Q: What is the target, and where is the site?

A: It is a DUF4189 domain-containing protein from Hyphomicrobiales, possibly just one domain. The site spans strands, adjoining loops and a little helix. All verdicts on binding, like all structures here, come from computation rather than experiment.

Q: The target sequence is MGKAMARFGLKRFLFVLGFMVALGSASAQAQGQFGALSLSPEGAWGYSASFATIDIAQDRAVEECRKYGKGCQIVRVFQNVCVAVARNEDSKNVIVNWVSGYNAAERTRRALANCRNDGGTDCRILKEFCTGDAR

The starting binder, a nanobody numbered sequentially along its chain, is QVQLVESGGGLVQAGGSLRLSCAASGRTSGIYNSGWFRQAPGKEREFVAVVNARSGSTDYAHSVKGRFTISRDNAKNTVYLQMNSLKPEDTAVYYCAVTFGNSGDGWQVYWGQGTQVTVSS

Modelled complex:
């Protein structure tokens, strides 16, 4: 009974980093394949990566977005992919594009191009992240 | 690429009602969410309500739950905010916003110009 609390993804990242020297192939940490992107109309955003379930990934992304804005909603769930997210710097209208897959240079190029094609000015990469084992 | 026109604001006594409208024109077929935000004098803009164009799911700020109802008329490309049991603290400029996205790899938000709501005690 009780709520499923999101696992502390930051602790998992730090814990995994601290384990890199061990020769034992201890897989004590479940590797999550899921991430999500959350956005608000005010331009706030949040993302999640490397969570075991879609529900947890979504909850975490929304939680991060809600720290900075209202009306946060999930716009995309990702599984085992790398993502580049581009956004315009124009605060009047918010234009965000993301691209998953491809190699890093190509996904970045496409995300920026898509942002401009949707009418964004001064488009910049907001975030790049990977879920699961994707590179 | 889309234009938003708000209407329905005005002066009303506490306890009264108003209905705001936001008519969208231009490229409206891709609208994903429609919503309302408000900004009171000296305060930051805050979320009020949102409705999803496809599912009809709604969400509300805690301060307006039970008093405000958001709805959408797809045939008219218009979103409404029915505001009942109005309080002086509801006084603000109300802004309509629409979002495009979630069926592809892009997401955009367009804002209206705002409509004044003043609730006198």
């Amino acid at each position: 009974m009780g709520k499923a609390m999101a696992r502390f993804g930051l602790k998992r990242f730090l814990f995994v980093l601290g384990f890199m020297v061990a020769l034992g192939s201890a897989s004590a940490q479940a590797q999550g394949q899921f991430g999500a992107l959350s956005l608000s109309p005010e331009g706030a955003w949040g993302y999640s990566a490397s969570f075991a379930t879609i529900d947890i990934a979504q909850d975490r992304a929304v939680e991060e977005c809600r720290k900075y804005g209202k009306g946060c909603q999930i716009v995309r769930v990702f599984q085992n992919v790398c993502v580049a997210v581009a956004r315009n710097e124009d605060s009047k209208n918010v234009i965000v594009n993301w691209v998953s897959g491809y190699n890093a240079a190509e996904r970045t190029r496409r995300a920026l191009a898509n942002c401009r094609n949707d009418g964004g000015t001064d488009c910049r990469i907001l975030k790049e992240f990977c879920t699961g084992d994707a590179r | 690429q889309v234009q938003l026109v708000e209407s329905g604001g005005g002066l009303v006594q506490a306890g009264g009602s108003l209905r705001l409208s936001c008519a969208a024109s231009g490229r409206t077929s891709g609208i994903y969410n429609s919503g309302w935000f408000r900004q009171a004098p000296g305060k930051e803009r805050e979320f009020v309500a949102v409705v999803n164009a496809r599912s009809g799911s709604t969400d509300y700020a805690h301060s307006v739950k039970g008093r405000f109802t958001i709805s959408r008329d797809n045939a008219k490309n218009t979103v409404y905010l029915q505001m009942n049991s109005l309080k002086p603290e509801d006084t603000a400029v109300y802004y309509c916003a629409v979002t495009f996205g979630n069926s592809g790899d892009g997401w955009q938000v367009y804002w209206g110009q705002g409509t004044q709501v003043t609730v006198s005690s």

In round one, Q to W at position 108 replaces a CDR3 residue that lies against target I95 and hydrogen-bonds to D118. Would that compromise the binder's hold?

A: Yes, severely, by prediction. No reliable pose emerges; tryptophan may suit this partly polar spot less than slender glutamine. Q108 stays.

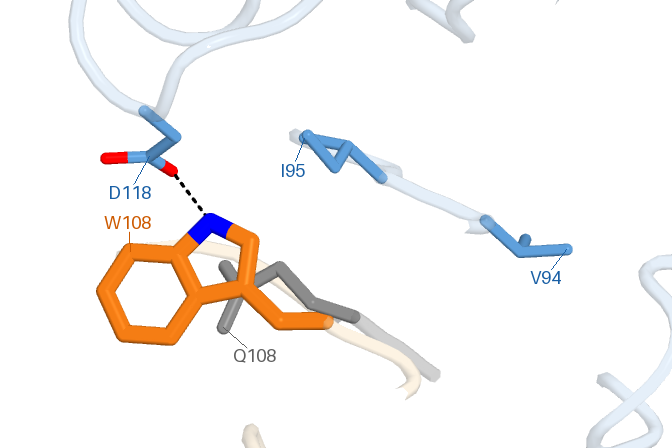
Q to W at position 108 near target V94, I95 and D118, with old side chains gray, new ones orange and target residues blue. In every panel, a dashed line is a polar contact in that particular model; some don't hold up in repeat predictions, and the text doesn't count them.

Q: CDR3's G106 grazes target V96, N97, W98 and D118. Is G to L at position 106 tolerated?

A: No, predicted affinity falls, and the pose is uncertain. A large side chain may crowd the loop, so glycine stays.

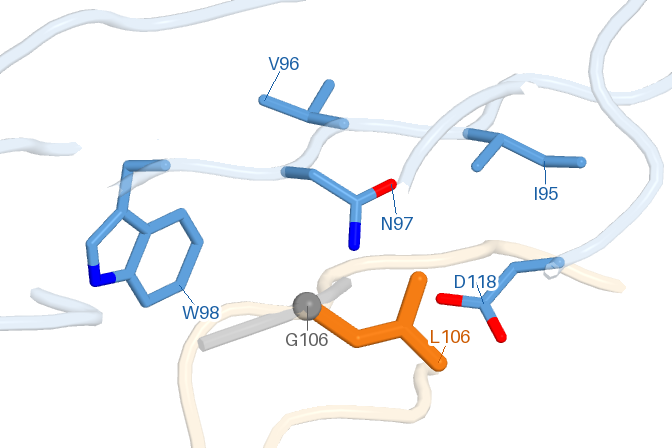
G to L at position 106 near target V96, W98 and D118.

Q: Take N to Q at position 102, G to V at 104, Q to F at 108 and Y to H at 110 together. In this CDR3 stretch, N102 has no steady partner, G104 brushes target W98, Q108 meets I95 and D118, and Y110 brushes N93. Is affinity gained?

A: No, predicted affinity drops sharply, without a dependable pose. Phenylalanine cannot hydrogen-bond to target D118, but no single replacement can be blamed. None is kept.

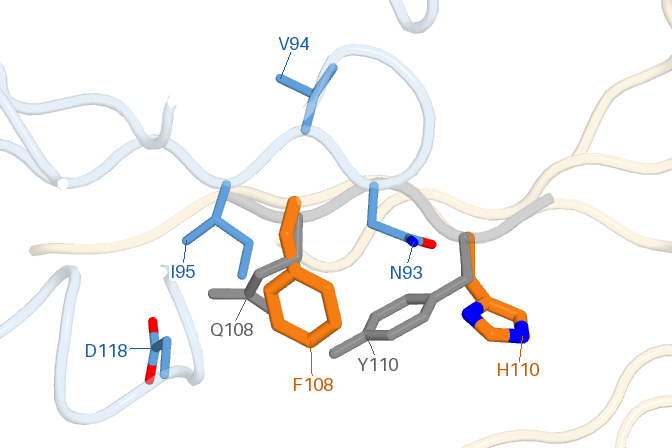
Q to F at position 108 and Y to H at 110 near target N93, I95 and D118.

Q: CDR3's W107 rests against target L39, S40, P41, V75, V94, V96 and W98, and pairs its backbone with V96. What effect has W to K at position 107?

A: A strongly negative predicted effect, with no trustworthy pose. Thin, charged lysine probably cannot cover this largely hydrophobic patch as a broad ring does. Tryptophan stays.

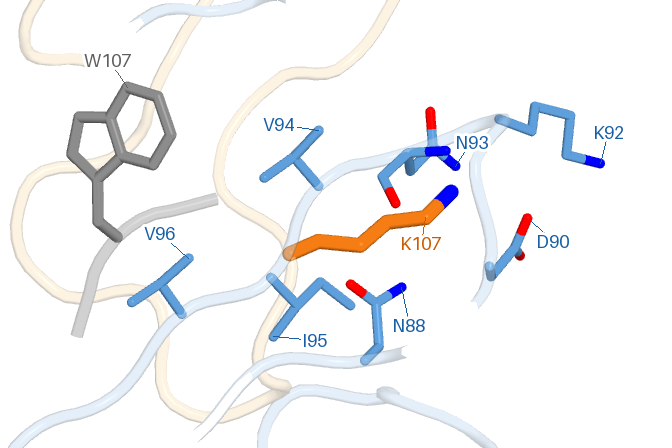
W to K at position 107, overlaid on the earlier pose, near target V94, I95 and V96.

Q: Does Y to F at position 110, which only brushes target N93, make a better or worse binder?

A: Neither; predicted binding is comparable. Phenylalanine finds no steady contact, and the hydroxyl seems to matter little. The starting design remains the best design so far.

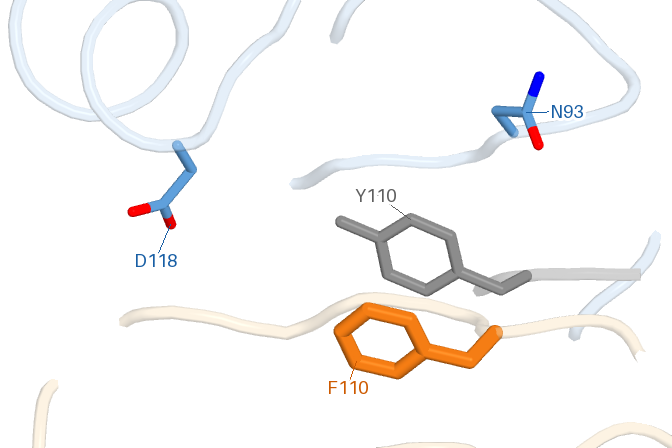
Y to F at position 110 near target N93 and D118.

Q: CDR3's V109 sits against target P41 and V94, with a backbone hydrogen bond to V94. Would V to F at position 109 compromise the hold?

A: Yes, the predicted hold weakens greatly and the pose becomes unreliable. The space probably favors a compact side chain, so valine stays.

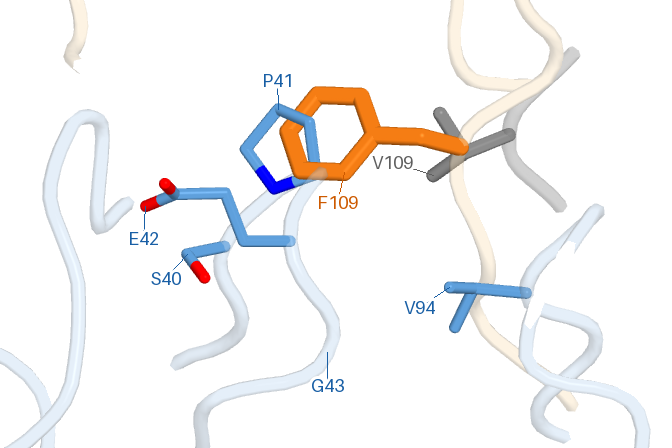
V to F at position 109, overlaid on the earlier pose, near target P41 and V94.

Q: CDR1's N33 hydrogen-bonds to target Q73. Is N to D at position 33 tolerated?

A: No, predicted affinity declines. Aspartate still touches Q73 but loses the hydrogen bond, perhaps because it lacks asparagine's donor group. N33 stays.

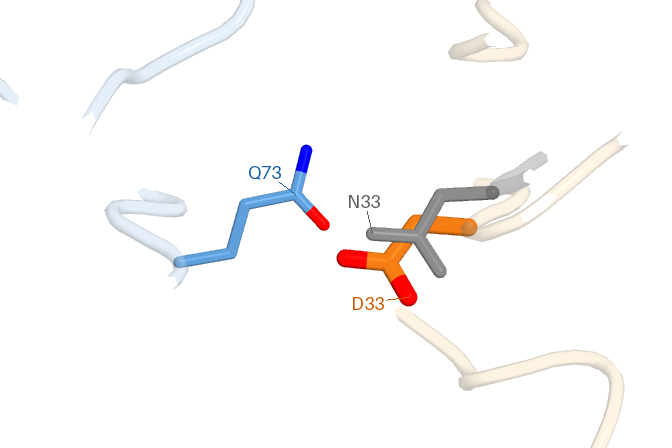
N to D at position 33 beside target Q73.

Q: CDR1's Y32 skims target Q73 and I74. Does Y to W at position 32 gain affinity?

A: No, predicted affinity is about unchanged. Tryptophan makes no lasting contact. Elsewhere, binder D105 gains a salt bridge to target R76, W107 reaches Q73, and W111 gains a backbone hydrogen bond with N93, all without net benefit. Tyrosine stays.

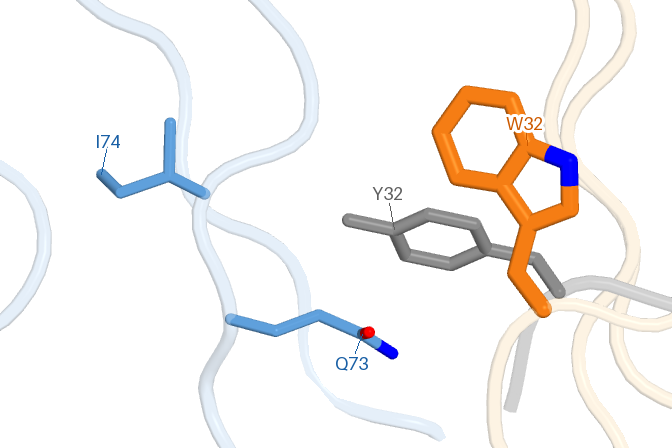
Y to W at position 32 near target Q73 and I74.

Q: CDR3's D105 lies against target W98, pairs backbones with it and hydrogen-bonds to N114. What effect has D to N at position 105?

A: A positive predicted effect, giving a new best design so far. Asparagine keeps the W98 contacts but drops N114. Binder R45 gains a salt bridge to target E42, Y110 settles against N93, and W111 hydrogen-bonds to P41's backbone. Binder F37 leaves target E42, and F47 leaves K70 and G71. Removing the charge may let the binder seat more favorably.

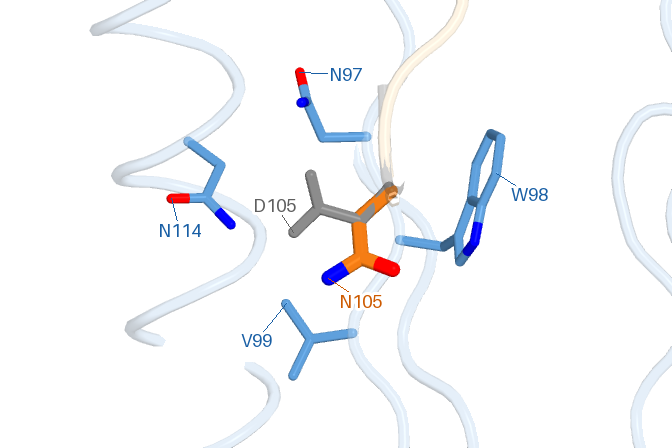
D to N at position 105 near target N97, W98 and N114.

Q: With N105 in place, V109 still meets target P41 and V94. Does V to R at position 109 make a better or worse binder?

A: A much worse one, by prediction, with no credible pose. Long, charged arginine probably suits these nonpolar neighbors poorly. Valine stays.

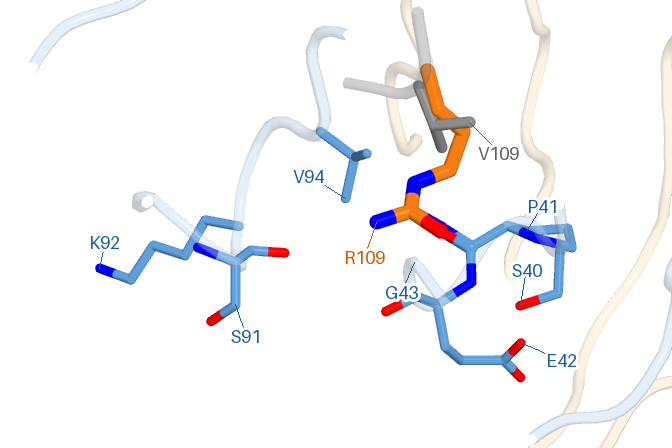
V to R at position 109 near target P41, E42 and V94.

Q: Would V to W at position 109, against the same target P41 and V94, compromise the hold?

A: Yes, the predicted hold loosens. Tryptophan touches P41 and hydrogen-bonds to its backbone, but loses V94 as the pose shifts. Binder F47 picks up target P41 and E42, while the R45 salt bridge and the contacts of W107 with S40 and Y110 with N93 disappear. Bulk apparently displaces the binder, so valine stays.

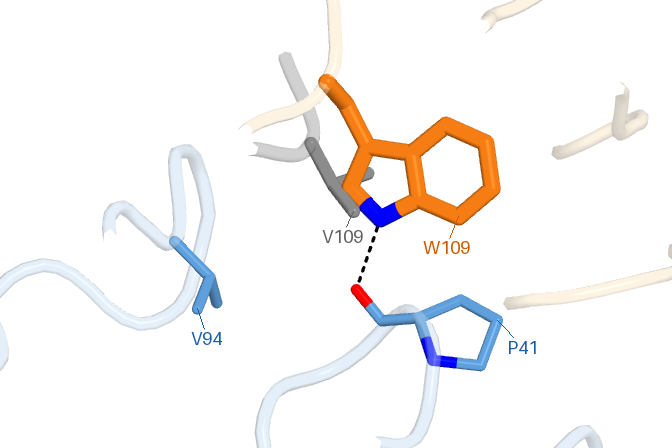
V to W at position 109 near target P41 and V94.

Q: G106 now grazes target V96, N97 and W98. Is G to R at position 106 tolerated?

A: No, predicted affinity falls. Arginine reaches target D118, and binder F37, F47 and N105 add contacts, but the R45, Y110 and W111 gains that came with N105 vanish. A large residue may unsettle the loop, so glycine stays.

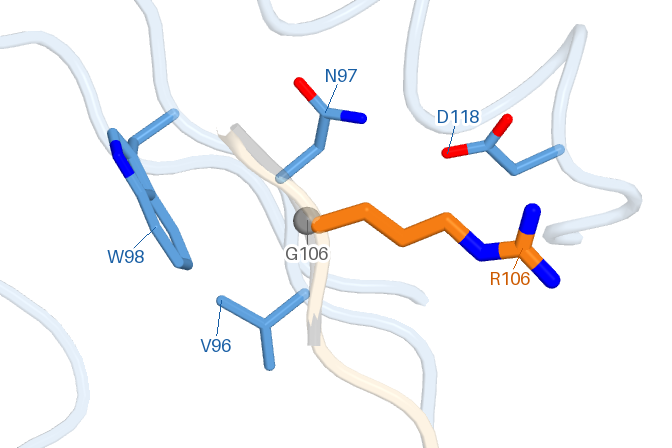
G to R at position 106 near target V96, W98 and D118.

Q: Q108 still meets target I95 and hydrogen-bonds to D118. Does Q to W at position 108 gain affinity with N105 present?

A: No, it reduces predicted affinity. Tryptophan keeps those contacts, hydrogen bond included, so they do not explain the loss. Glutamine stays.

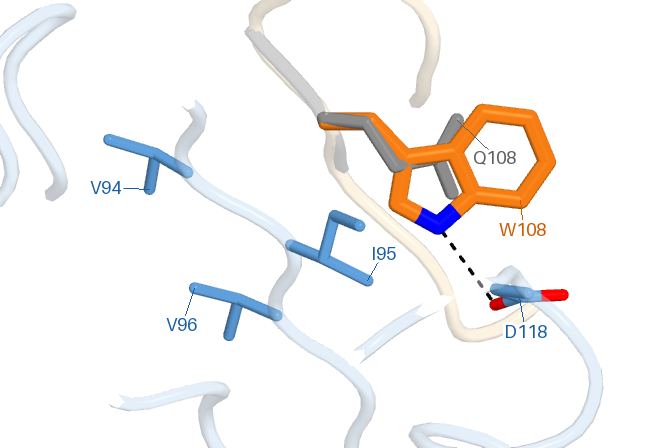
Q to W at position 108 near target I95, V96 and D118.

Q: Consider N to E at position 33, N to Y at 102, G to N at 104 and G to D at 106. N33 skims target Q73, N102 lacks a steady partner, G104 brushes R76 and W98, and G106 grazes V96 through W98. What is their joint effect?

A: Strongly negative, by prediction. With no reliable pose and simultaneous replacements, the cause is unclear. None is kept.

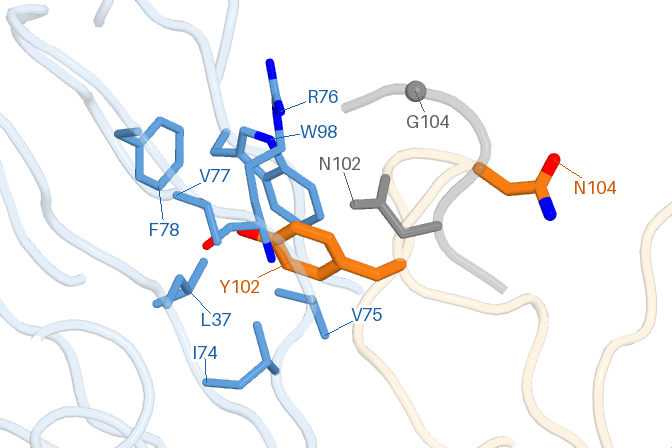
N to Y at position 102 and G to N at 104, overlaid on the earlier pose, near target R76, F78 and W98.

Q: CDR2's N52 has no steady target contact. Does N to I at position 52 make a better or worse binder?

A: A better one, by prediction, and it joins N105 in the best design so far. Isoleucine makes no steady contact either, and binder V109 loses its packing against target V94. The contacts do not explain the gain.

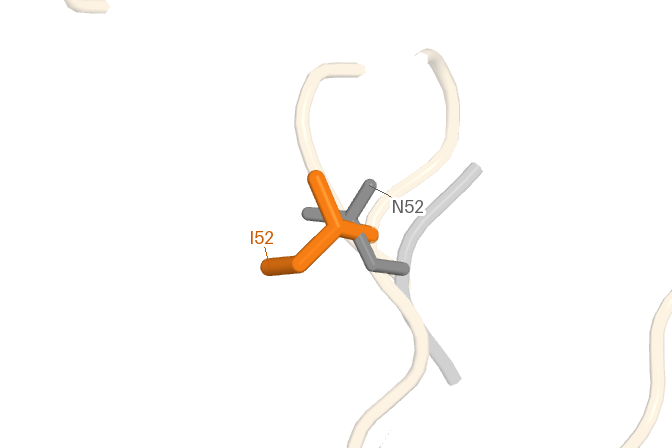
N to I at position 52, with no target residue close enough to draw.

Q: V109 now rests on target P41 and retains its backbone bond to V94. Would V to R at position 109 compromise this design's hold?

A: Yes, severely, by prediction. Arginine keeps that bond, touches both residues and hydrogen-bonds to P41's backbone. However, binder W111 loses P41, and R45 loses its packing against target E42. The long side chain probably crowds out its neighbors, so valine stays.

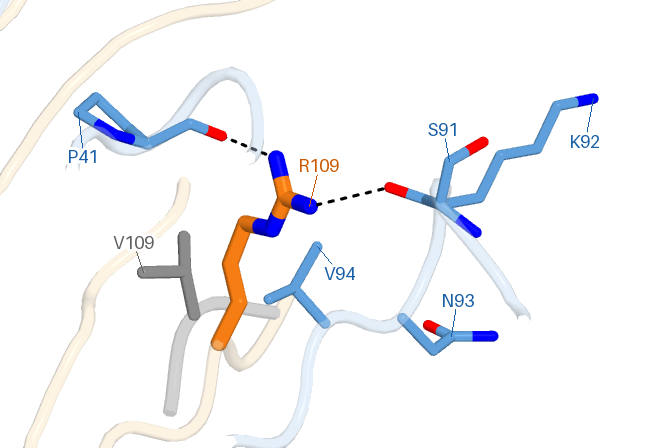
V to R at position 109 near target P41, K92 and V94.

Q: Take Y to L at position 32, N to D at 33, G to E at 104 and G to S at 106. Y32 and N33 now lack steady contacts, G104 brushes target W98, and G106 grazes V96 through W98 and D118. Is the set tolerated?

A: Yes, predicted affinity even improves, and all are kept. L32 has no steady partner, D33 skims target Q73, and S106 keeps glycine's light contacts. Binder E104 and S103 gain backbone hydrogen bonds with target W98 and R76 respectively, while N105 loses its packing against W98. Those bonds may help, but no replacement earns individual credit. D33, unfavorable alone earlier, no longer displaces a hydrogen bond.

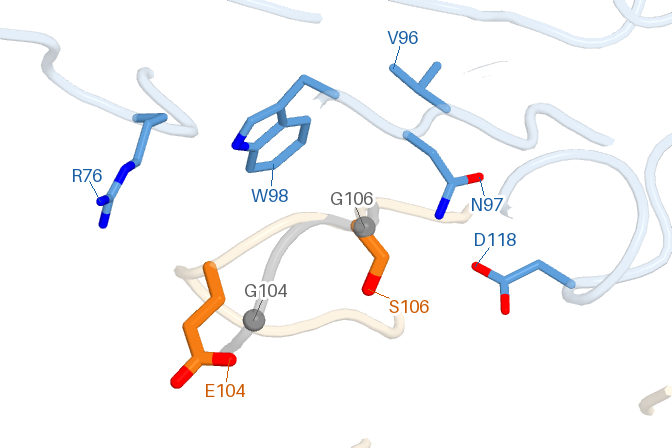
G to S at position 106 and G to E at 104 near target R76, W98 and D118.

Q: Which design is best overall?

A: That one, carrying L32, D33, I52, E104, N105 and S106. Its predicted binding is far better than the start's, with a confidently modelled interface.

Its sequence is QVQLVESGGGLVQAGGSLRLSCAASGRTSGILDSGWFRQAPGKEREFVAVVIARSGSTDYAHSVKGRFTISRDNAKNTVYLQMNSLKPEDTAVYYCAVTFGNSENSWQVYWGQGTQVTVSS

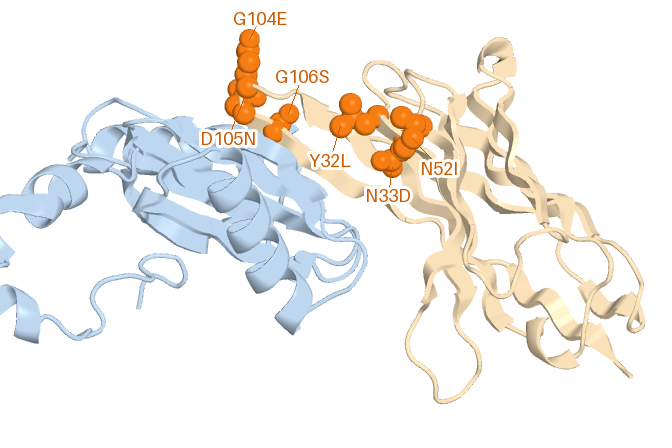
The final complex, with target pale blue, binder pale orange and side chains differing from the start as orange spheres.

Q: What does this target want from a binder?

A: The predictions favor a CDR3 whose backbone pairs with target V94, V96 and W98 through binder positions 109, 107 and 105. They favor broad, aromatic tryptophan at 107 over the hydrophobic patch, glutamine at 108 against target I95 and D118, compact valine at 109 beside P41, and neutral asparagine over aspartate at 105. Framework F37, R45 and W111 support the interface around target P41 and E42. Isoleucine is favored at 52 for unclear reasons, and tyrosine or phenylalanine serves at 110.

They favor keeping 106 small and avoiding lysine at 107, bulky rings at 108, and large side chains at 109, even when these add contacts.